User: Here is the chemical problem. The site mixes oily patches, built from proline, leucine, isoleucine and valine, with aspartates that lose their water when covered. A binder has to fill the first and answer the second. Which proteins are we discussing?

Model: The target is an EfeO-type cupredoxin-like domain-containing protein from Euryarchaeota, and the binder is a nanobody. All the structures and binding effects discussed here are computed predictions; none has been measured.

User: These are the sequences, each numbered sequentially along its chain.
Target: MTPDTAAAQAARSVTINIVAVDMAFDTDTITVPAGAEVTINLDNQDDSVPHNVSFYTDSSAARAIFIGDLITGPDKVTQTFTAPAEPGTYFFQCDVHPFMSGAFIVE
Starting nanobody: QVQLVESGGGLVQAGGSLRLSCAASGSIISLGVHGWYRQAPGKQRELVAAILRNGKKYYADSVKGRFTLSRDNAKNTVYLQMNSLKPEDTAVYYCNVYPGGDYWGQGTQVTVSS

Co-folded model of the target and the binder:
């Protein structure tokens, strides 16, 4: 399958739109394909409140997948990263408001 | 489990300075996000300053230029240098390390008199 290796290496691209408002994300779940190039569009609608979205291997947040920029609302940021190659349930949070979190599902 | 101990608070006159310290147990200080928060009576707890795991720093507009956050991984300690203090800086100050949990110390009182 050597000619087919290049086709199998084609990265999927996915765009995720997430809103931060009233000290909460508008979702508790983000789902992407394994190995995808993920574009995160964060819309921080909380006036004068900083938020980001960072991704970790689990809820201990000991191992980072991607650390998002902190932006003070109202503002928007677009960032990209590569999702894990292994399917599973991972973790996302606002780093400075840890009750703002959810499951990062890679399938 | 992480334990955090804040220290360095006190009573100071307006225009004065204080240096807060946040000592963390274990090696979590080098791995986590470190933030300083404050809560004045009758108000919600607000973020004052933070350093992210990638080294980027954030300061609230109300303290920018007056407060400096630093981290000493060898001492497992985060510092908040507070200069040009104002009465509106009066609050209990908390440090927090966010590996996805709700871990707060007991806080340290800062009182700024006019």
């Amino acid at each position: 399958m050597t000619p087919d290796t290049a086709a199998a290496q084609a990265a999927r691209s996915v765009t995720i739109n997430i809103v931060a408002v009233d000290m909460a994300f508008d979702t508790d779940t983000i789902t992407v394909p394994a190995g995808a190039e993920v574009t995160i569009n964060l819309d921080n609608q909380d006036d004068s409140v900083p938020h980001n979205v960072s991704f970790y291997t689990d809820s201990s947040a000991a191992r980072a997948i991607f650390i998002g920029d902190l932006i003070t609302g109202p503002d928007k940021v677009t960032q990209t990263f590569t999702a894990p190659a292994e399917p599973g349930t991972y973790f996302f949070q606002c780093d400075v408001h840890p009750f703002m979190s959810g499951a990062f599902i890679v399938e | 489990q992480v334990q955090l101990v804040e220290s360095g608070g006190g009573l100071v006159q307006a225009g004065g300075s204080l240096r807060l310290s946040c000592a963390a147990s274990g090696s979590i200080i080098s791995l986590g996000v470190h933030g300083w928060y404050r809560q004045a009576p009758g108000k919600q707890r607000e973020l004052v300053a933070a350093i992210l795991r990638n080294g980027k720093k954030y300061y609230a507009d109300s303290v920018k230029g007056r407060f400096t956050l630093s981290r000493d991984n060898a001492k497992n300690t985060v510092y908040l240098q507070m200069n040009s203090l104002k009465p509106e800086d009066t609050a209990v100050y908390y440090c927090n390390v966010y590996p996805g949990g709700d871990y707060w110390g007991q806080g340290t009182q800062v009182t700024v008199s006019s």
What holds the starting complex together?

Model: In the model, the binder's CDR2 does much of the work. Its Leu52 and Tyr58 cover the target's Leu70, Tyr58 also reaches Pro50, Arg53 hydrogen-bonds to the backbone of Ala61 and Ala62, and Lys56 forms a salt bridge with Asp69. From CDR3, Tyr98 rests against Pro98 and Pro99 against Ala61. Framework residues Tyr37 and Leu47 meet Val96.

User: The first round makes two CDR2 replacements, Asn54Phe and Tyr58Ile. How does the pair do?

Model: The modelled interaction gets much weaker, so the start remains the current lead. Asn54 had touched the target's Ile67, and Tyr58 had covered Pro50 and Leu70. The new complex has no reliable placement, so its contacts can't be read. Losing the broad aromatic ring at 58 may contribute, but the two changes came together.

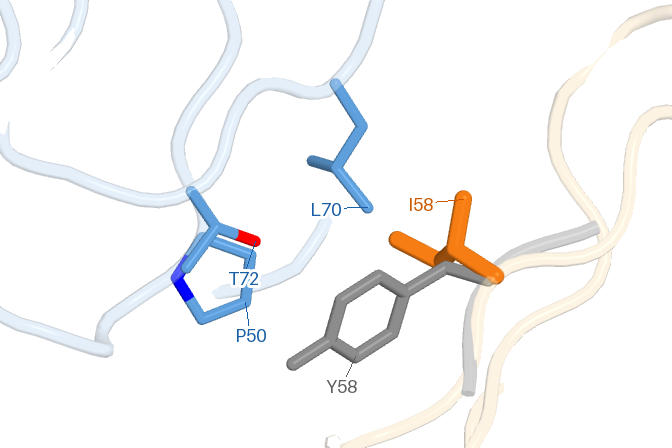
Tyr58Ile laid onto the earlier design's pose, with the old side chain gray, the new one orange and the target's Pro50, Leu70 and Thr72 blue. Throughout, dashed lines are the polar contacts of just the one model drawn; a bond that most other predictions lack is treated as absent in the text.

User: Next, in CDR3, come Tyr98Val and Gly100Asn. What do they do?

Model: Predicted binding stays about level, and neither replacement is carried forward. Val98 still rests on the target's Pro98, as Tyr98 did, and Asn100 only grazes Ser60. Arg53 loses its hydrogen bond to the backbone of Ala62. Valine probably keeps enough oily contact to stand in for tyrosine here.

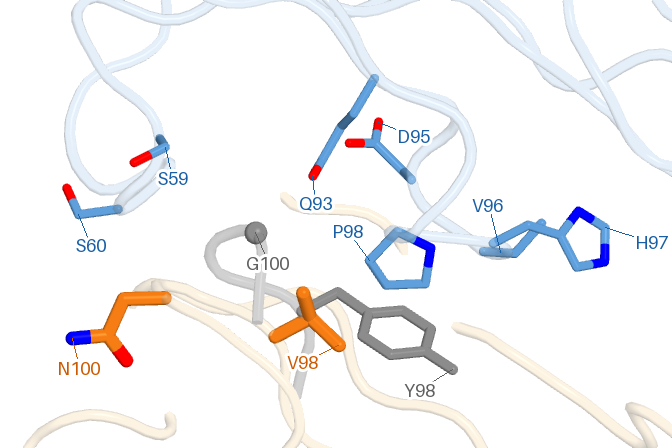
Tyr98Val and Gly100Asn, with the target's Ser59, Ser60, Gln93, Asp95, Val96, His97 and Pro98 drawn.

User: Then Leu31Pro in CDR1 is paired with Pro99Ile in CDR3. And the result?

Model: Much weaker in the model, so the lead is unchanged. Leu31 had no lasting contact with the target, while Pro99 sat against Ala61. The prediction can't place the altered complex dependably. The contacts don't show which replacement does the harm, or how.

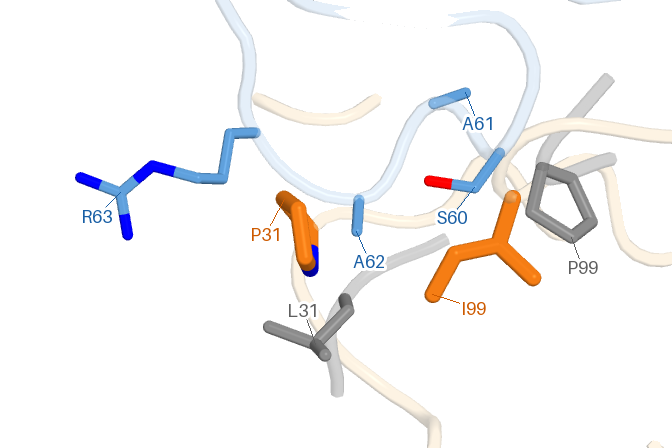
Pro99Ile and Leu31Pro laid onto the earlier design's pose, with the target's Ser60, Ala61, Ala62 and Arg63 drawn.

User: The following round changes CDR2 twice, with Arg53Val and Tyr58Val. Where does that leave binding?

Model: Weaker, by the prediction, and both are dropped. Arg53 had hydrogen-bonded to the backbone of the target's Ala61 and Ala62 and lain against Ile67; Tyr58 had covered Pro50 and Leu70. The new contacts are too uncertain to interpret. Valine's side chain can't hydrogen-bond, which may be part of the cost, though position 58 changed too.

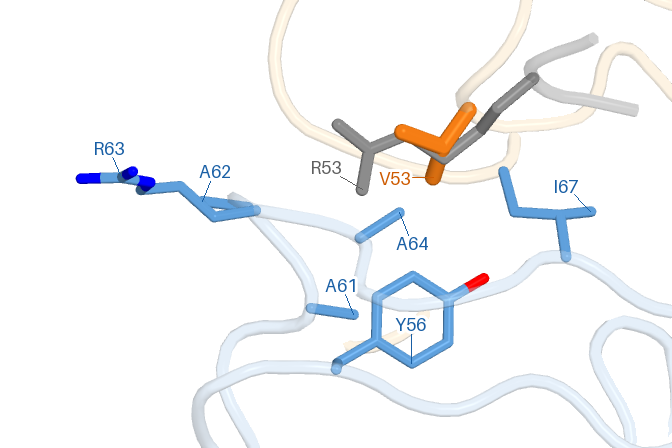
Arg53Val, with the target's Tyr56, Ala61, Ala62, Arg63, Ala64 and Ile67 drawn.

User: Now Tyr58Trp in CDR2 joins Gly101Arg in CDR3. What happens?

Model: The modelled interaction gets stronger, and both replacements enter the current lead. Trp58 keeps Tyr58's contacts with the target's Pro50 and Leu70 and adds a hydrogen bond to Thr72. Residue 101 has no lasting contact before or after. Tryptophan's larger aromatic surface, plus its polar group, plausibly suits this spot, but Arg101's share is untested.

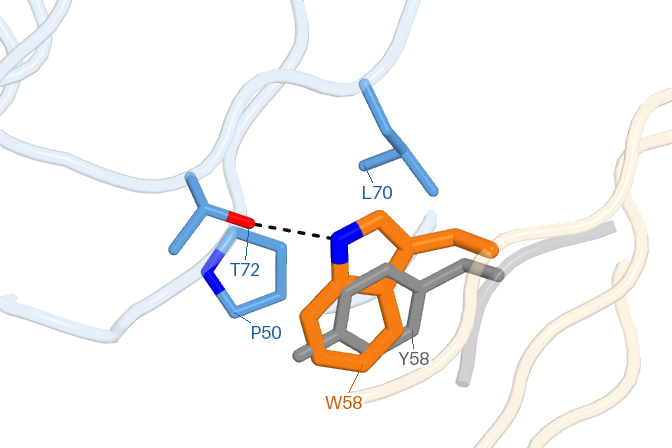
Tyr58Trp, with the target's Pro50, Leu70 and Thr72 drawn.

User: From that lead, Trp58Leu is tried with Tyr98Val. How do they fare?

Model: Predicted binding becomes much weaker, and the lead stands. Trp58 was covering the target's Pro50 and Leu70 and bonding to Thr72. Tyr98, in this lead, hydrogen-bonded to Gln93 and also touched Pro98. No trustworthy arrangement emerges for the variant. Leucine is oily but can't hydrogen-bond through its side chain, a likely loss at 58; the pairing prevents a firm verdict.

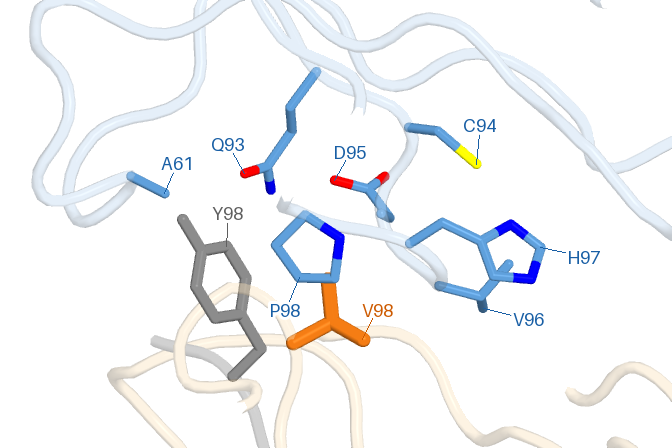
Tyr98Val laid onto the earlier design's pose, with the target's Ala61, Gln93, Cys94, Asp95, Val96, His97 and Pro98 drawn.

User: Two more CDR2 replacements follow, Ala50Val and Leu52Pro. Does binding change?

Model: It drops sharply in the prediction, so neither is kept. Ala50 had only brushed the target's Leu70 and Val96, whereas Leu52 was nestled against Ile67 and Leu70. The altered interface can't be modelled with confidence. Proline is smaller than leucine and stiffens the backbone, which may spoil that oily contact, but Ala50Val could matter as well.

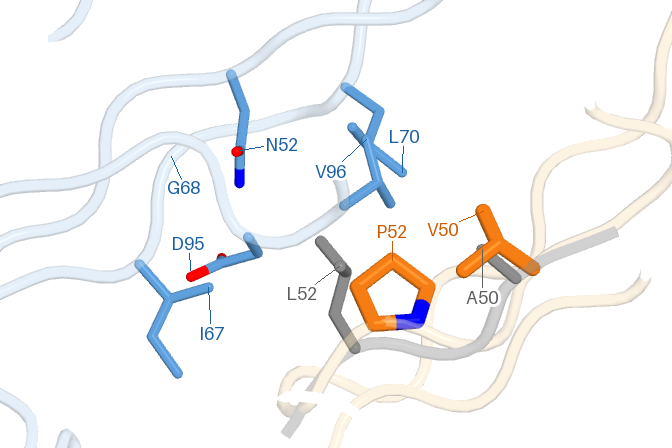
Leu52Pro and Ala50Val, with the target's Asn52, Ile67, Gly68, Leu70, Asp95 and Val96 drawn.

User: What about Leu31Asn in CDR1 together with Asp102Glu in CDR3?

Model: This pair gives a stronger modelled interaction and becomes part of the current lead. Residue 31 makes no lasting contact in either version. Asp102 had none either, and Glu102 just grazes the target's Pro98. Glutamate's extra length may account for that light touch, which seems too little to explain the whole gain.

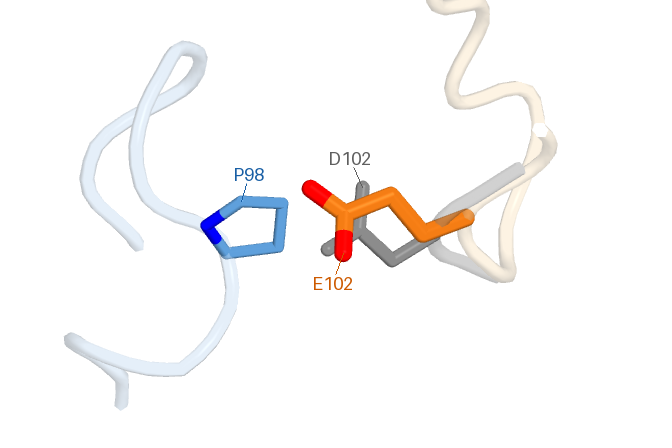
Asp102Glu, with the target's Pro98 drawn.

User: A single CDR3 replacement comes next, Tyr98Ile. What is its effect?

Model: The modelled interaction gets much stronger, and Ile98 is carried forward. Tyr98 had bonded to the target's Gln93 and touched Pro98; Ile98 gives up Gln93 and settles against Val96 and Pro98. Meanwhile the binder's Arg53 gains a salt bridge with Asp95. A compact oily side chain probably matches this oily pair better, and the new charge pairing may help.

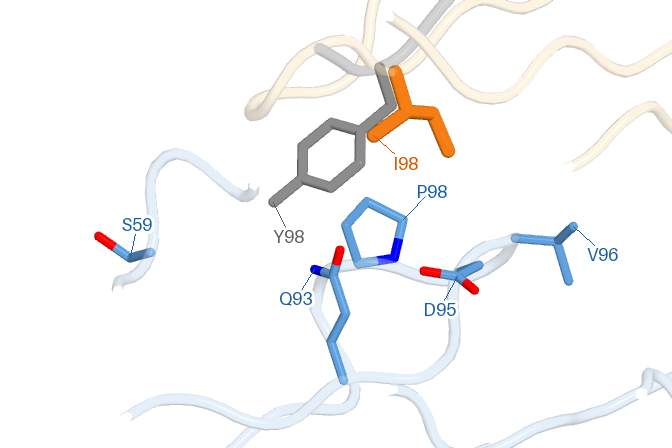
Tyr98Ile, with the target's Ser59, Gln93, Asp95, Val96 and Pro98 drawn.

User: With isoleucine at 98, the next round tests Leu52Ile and Ile98Arg. What is the outcome?

Model: Much weaker predicted binding, and the lead is untouched. Leu52 had been covering the target's Ile67 and Leu70, and Ile98 had been against Val96 and Pro98. The variant's contacts can't be read reliably. Putting a charged arginine where oily contact was made is a plausible cause, though Leu52Ile isn't separated from it.

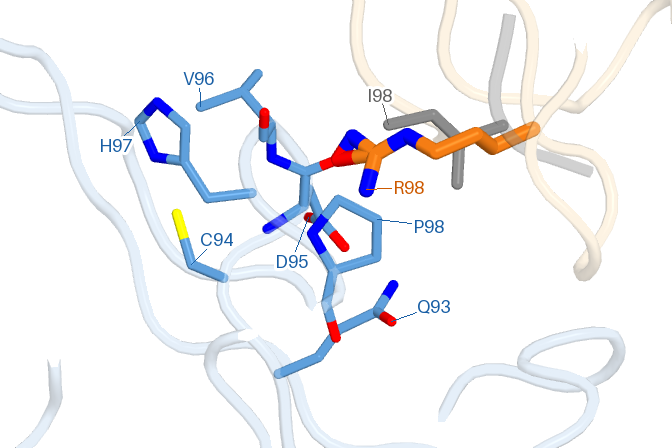
Ile98Arg, with the target's Gln93, Cys94, Asp95, Val96, His97 and Pro98 drawn.

User: Gly32Asn in CDR1 and Arg53Pro in CDR2 are next. How does binding respond?

Model: It gets much weaker in the model, and both are set aside. Arg53 had bonded to the target's Tyr56 and paired with Asp95; Pro53 touches only Ile67. Residue 32 has no lasting contact either way. The binder shifts, and its Pro99 gains contact with Ala61. Proline has no charge to offer Asp95, a likely part of the loss.

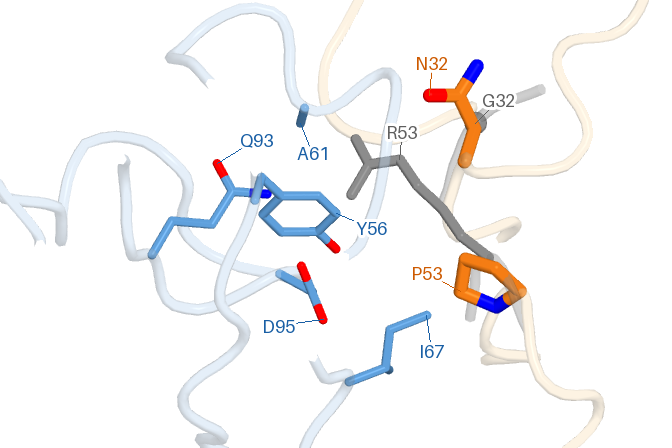
Arg53Pro and Gly32Asn, with the target's Tyr56, Ala61, Ile67, Gln93 and Asp95 drawn.

User: Then Arg53Pro is tested by itself. What does that show?

Model: Again the modelled interaction is much weaker, so Arg53 stays. The bond to the target's Tyr56 and the salt bridge with Asp95 vanish, leaving contact with Ile67. This replacement alone is therefore enough for a large predicted loss, consistent with a need for arginine's charge and polarity.

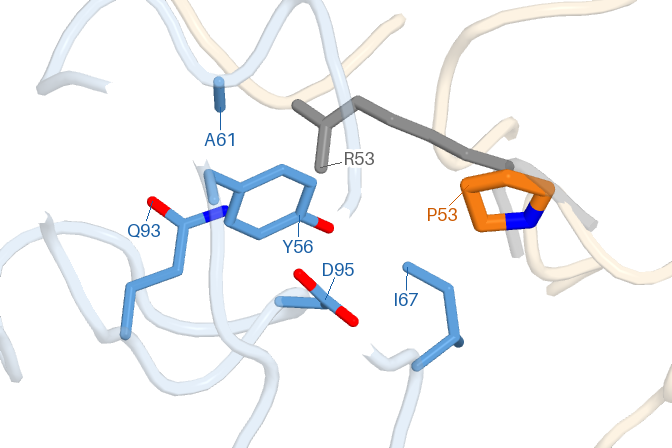
Arg53Pro alone, with the target's Tyr56, Ala61, Ile67, Gln93 and Asp95 drawn.

User: Pro99Ala, in CDR3, is also tried singly. Does it matter?

Model: Hardly: predicted binding is about unchanged, and Pro99 remains in the lead. It had only brushed the target's Ser60 and Ala61, and Ala99 has no lasting contact. Arg53 picks up a hydrogen bond to the backbone of Ala61. So slight a contact probably had little to lose.

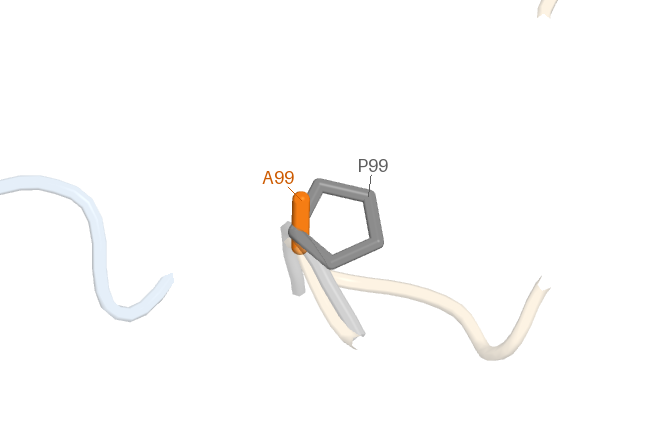
Pro99Ala, with no target residue close enough to be drawn.

User: And Gly55Asp in CDR2, also on its own?

Model: The model predicts weaker binding, so it isn't kept. Neither Gly55 nor Asp55 holds a lasting contact with the target, and Arg53 even gains a bond to the backbone of Ala61. The contacts leave this loss unexplained.

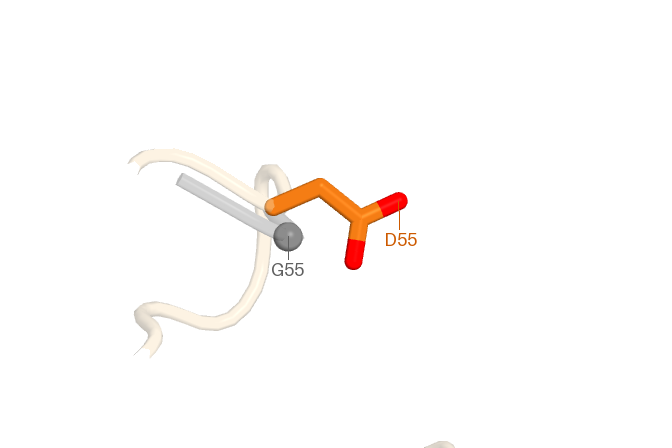
Gly55Asp, with no target residue close enough to be drawn.

User: Next, Arg53Ile and Lys56Ser alter CDR2 together. What follows?

Model: A much weaker modelled interaction, and no change of lead. Ile53 merely skims the target's Tyr56 and Ala61, losing Arg53's salt bridge with Asp95. Ser56 loses Lys56's salt bridge with Asp69. Two positive charges facing aspartates are gone, a reasonable explanation for the loss, though their shares can't be divided.

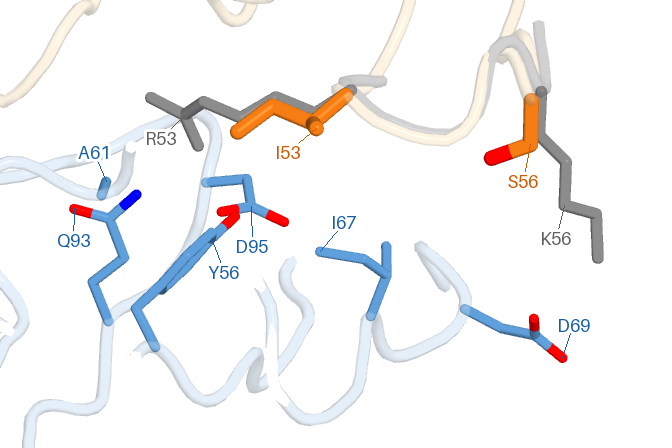
Arg53Ile and Lys56Ser, with the target's Tyr56, Ala61, Ile67, Asp69, Gln93 and Asp95 drawn.

User: Gly55Asp returns, this time with His34Asn in CDR1. How does the combination do?

Model: Predicted binding gets stronger, and both replacements join the current lead. Neither position has a lasting contact with the target before or after, so the interface doesn't explain the gain. Since Gly55Asp alone weakened the model, the benefit seems to depend on His34Asn being present; that replacement wasn't tested alone.

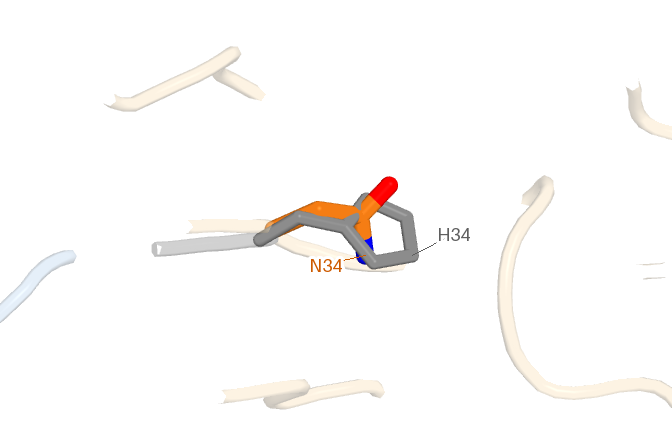
His34Asn, with no target residue close enough to be drawn.

User: Another CDR2 pair is Asn54Trp with Trp58Val. What does the prediction say?

Model: Much weaker, and the lead stays as it was. Trp54 leaves the target's Ile67 for Ala62 and the backbone of Ser60, while Val58 only grazes Leu70, losing Pro50 and Thr72. The binder adopts a different pose. Small valine probably can't replace tryptophan's coverage, but bulky Trp54 may also contribute.

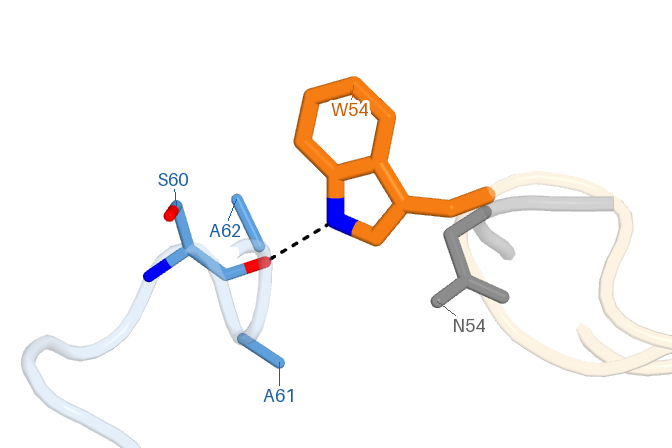
Asn54Trp, with the old binder laid onto the new pose and the target's Ser60, Ala61 and Ala62 drawn.

User: Which design finishes ahead, then?

Model: The best is the lead from the His34Asn and Gly55Asp round. It also carries Leu31Asn, Tyr58Trp, Tyr98Ile, Gly101Arg and Asp102Glu, and its modelled interaction is much stronger than the start's.
Final nanobody: QVQLVESGGGLVQAGGSLRLSCAASGSIISNGVNGWYRQAPGKQRELVAAILRNDKKWYADSVKGRFTLSRDNAKNTVYLQMNSLKPEDTAVYYCNVIPGREYWGQGTQVTVSS

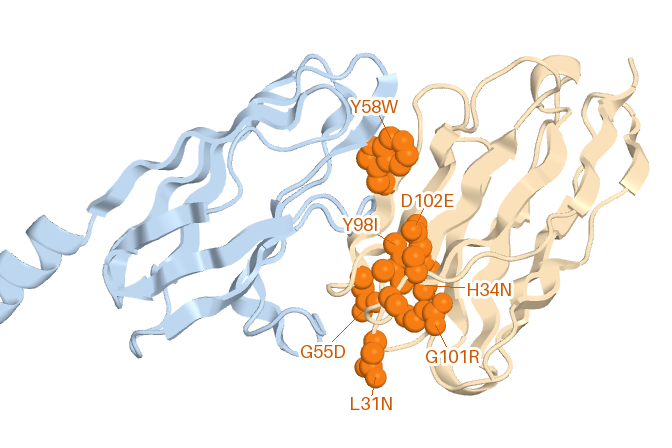
The whole final complex, target pale blue and binder pale orange, with side chains that differ from the start as orange spheres.

User: So what does this target want from a binder?

Model: The predictions favor a broad aromatic at binder position 58, with tryptophan ahead of tyrosine, over the target's Pro50 and Leu70 and within reach of Thr72. Isoleucine, leucine and valine all appeared in weaker designs there, though always with a second change.

At 53 they favor arginine, which can pair with Asp95 and bond to Tyr56. Proline alone was costly, and valine and isoleucine fared poorly in pairs. Lysine at 56 suits Asp69, but its removal was never isolated.

At 98, a compact oily side chain fits Val96 and Pro98. Isoleucine is the clearest gain; arginine looks worth avoiding, with the caveat that Leu52 changed alongside it. Leucine at 52 is best kept against Ile67 and Leu70, since both rounds that replaced it lost ground, again in pairs.

Position 99 tolerates alanine. Aspartate at 55 is favored only alongside asparagine at 34, for reasons the contacts don't reveal. Whether any of these designs truly binds remains unknown.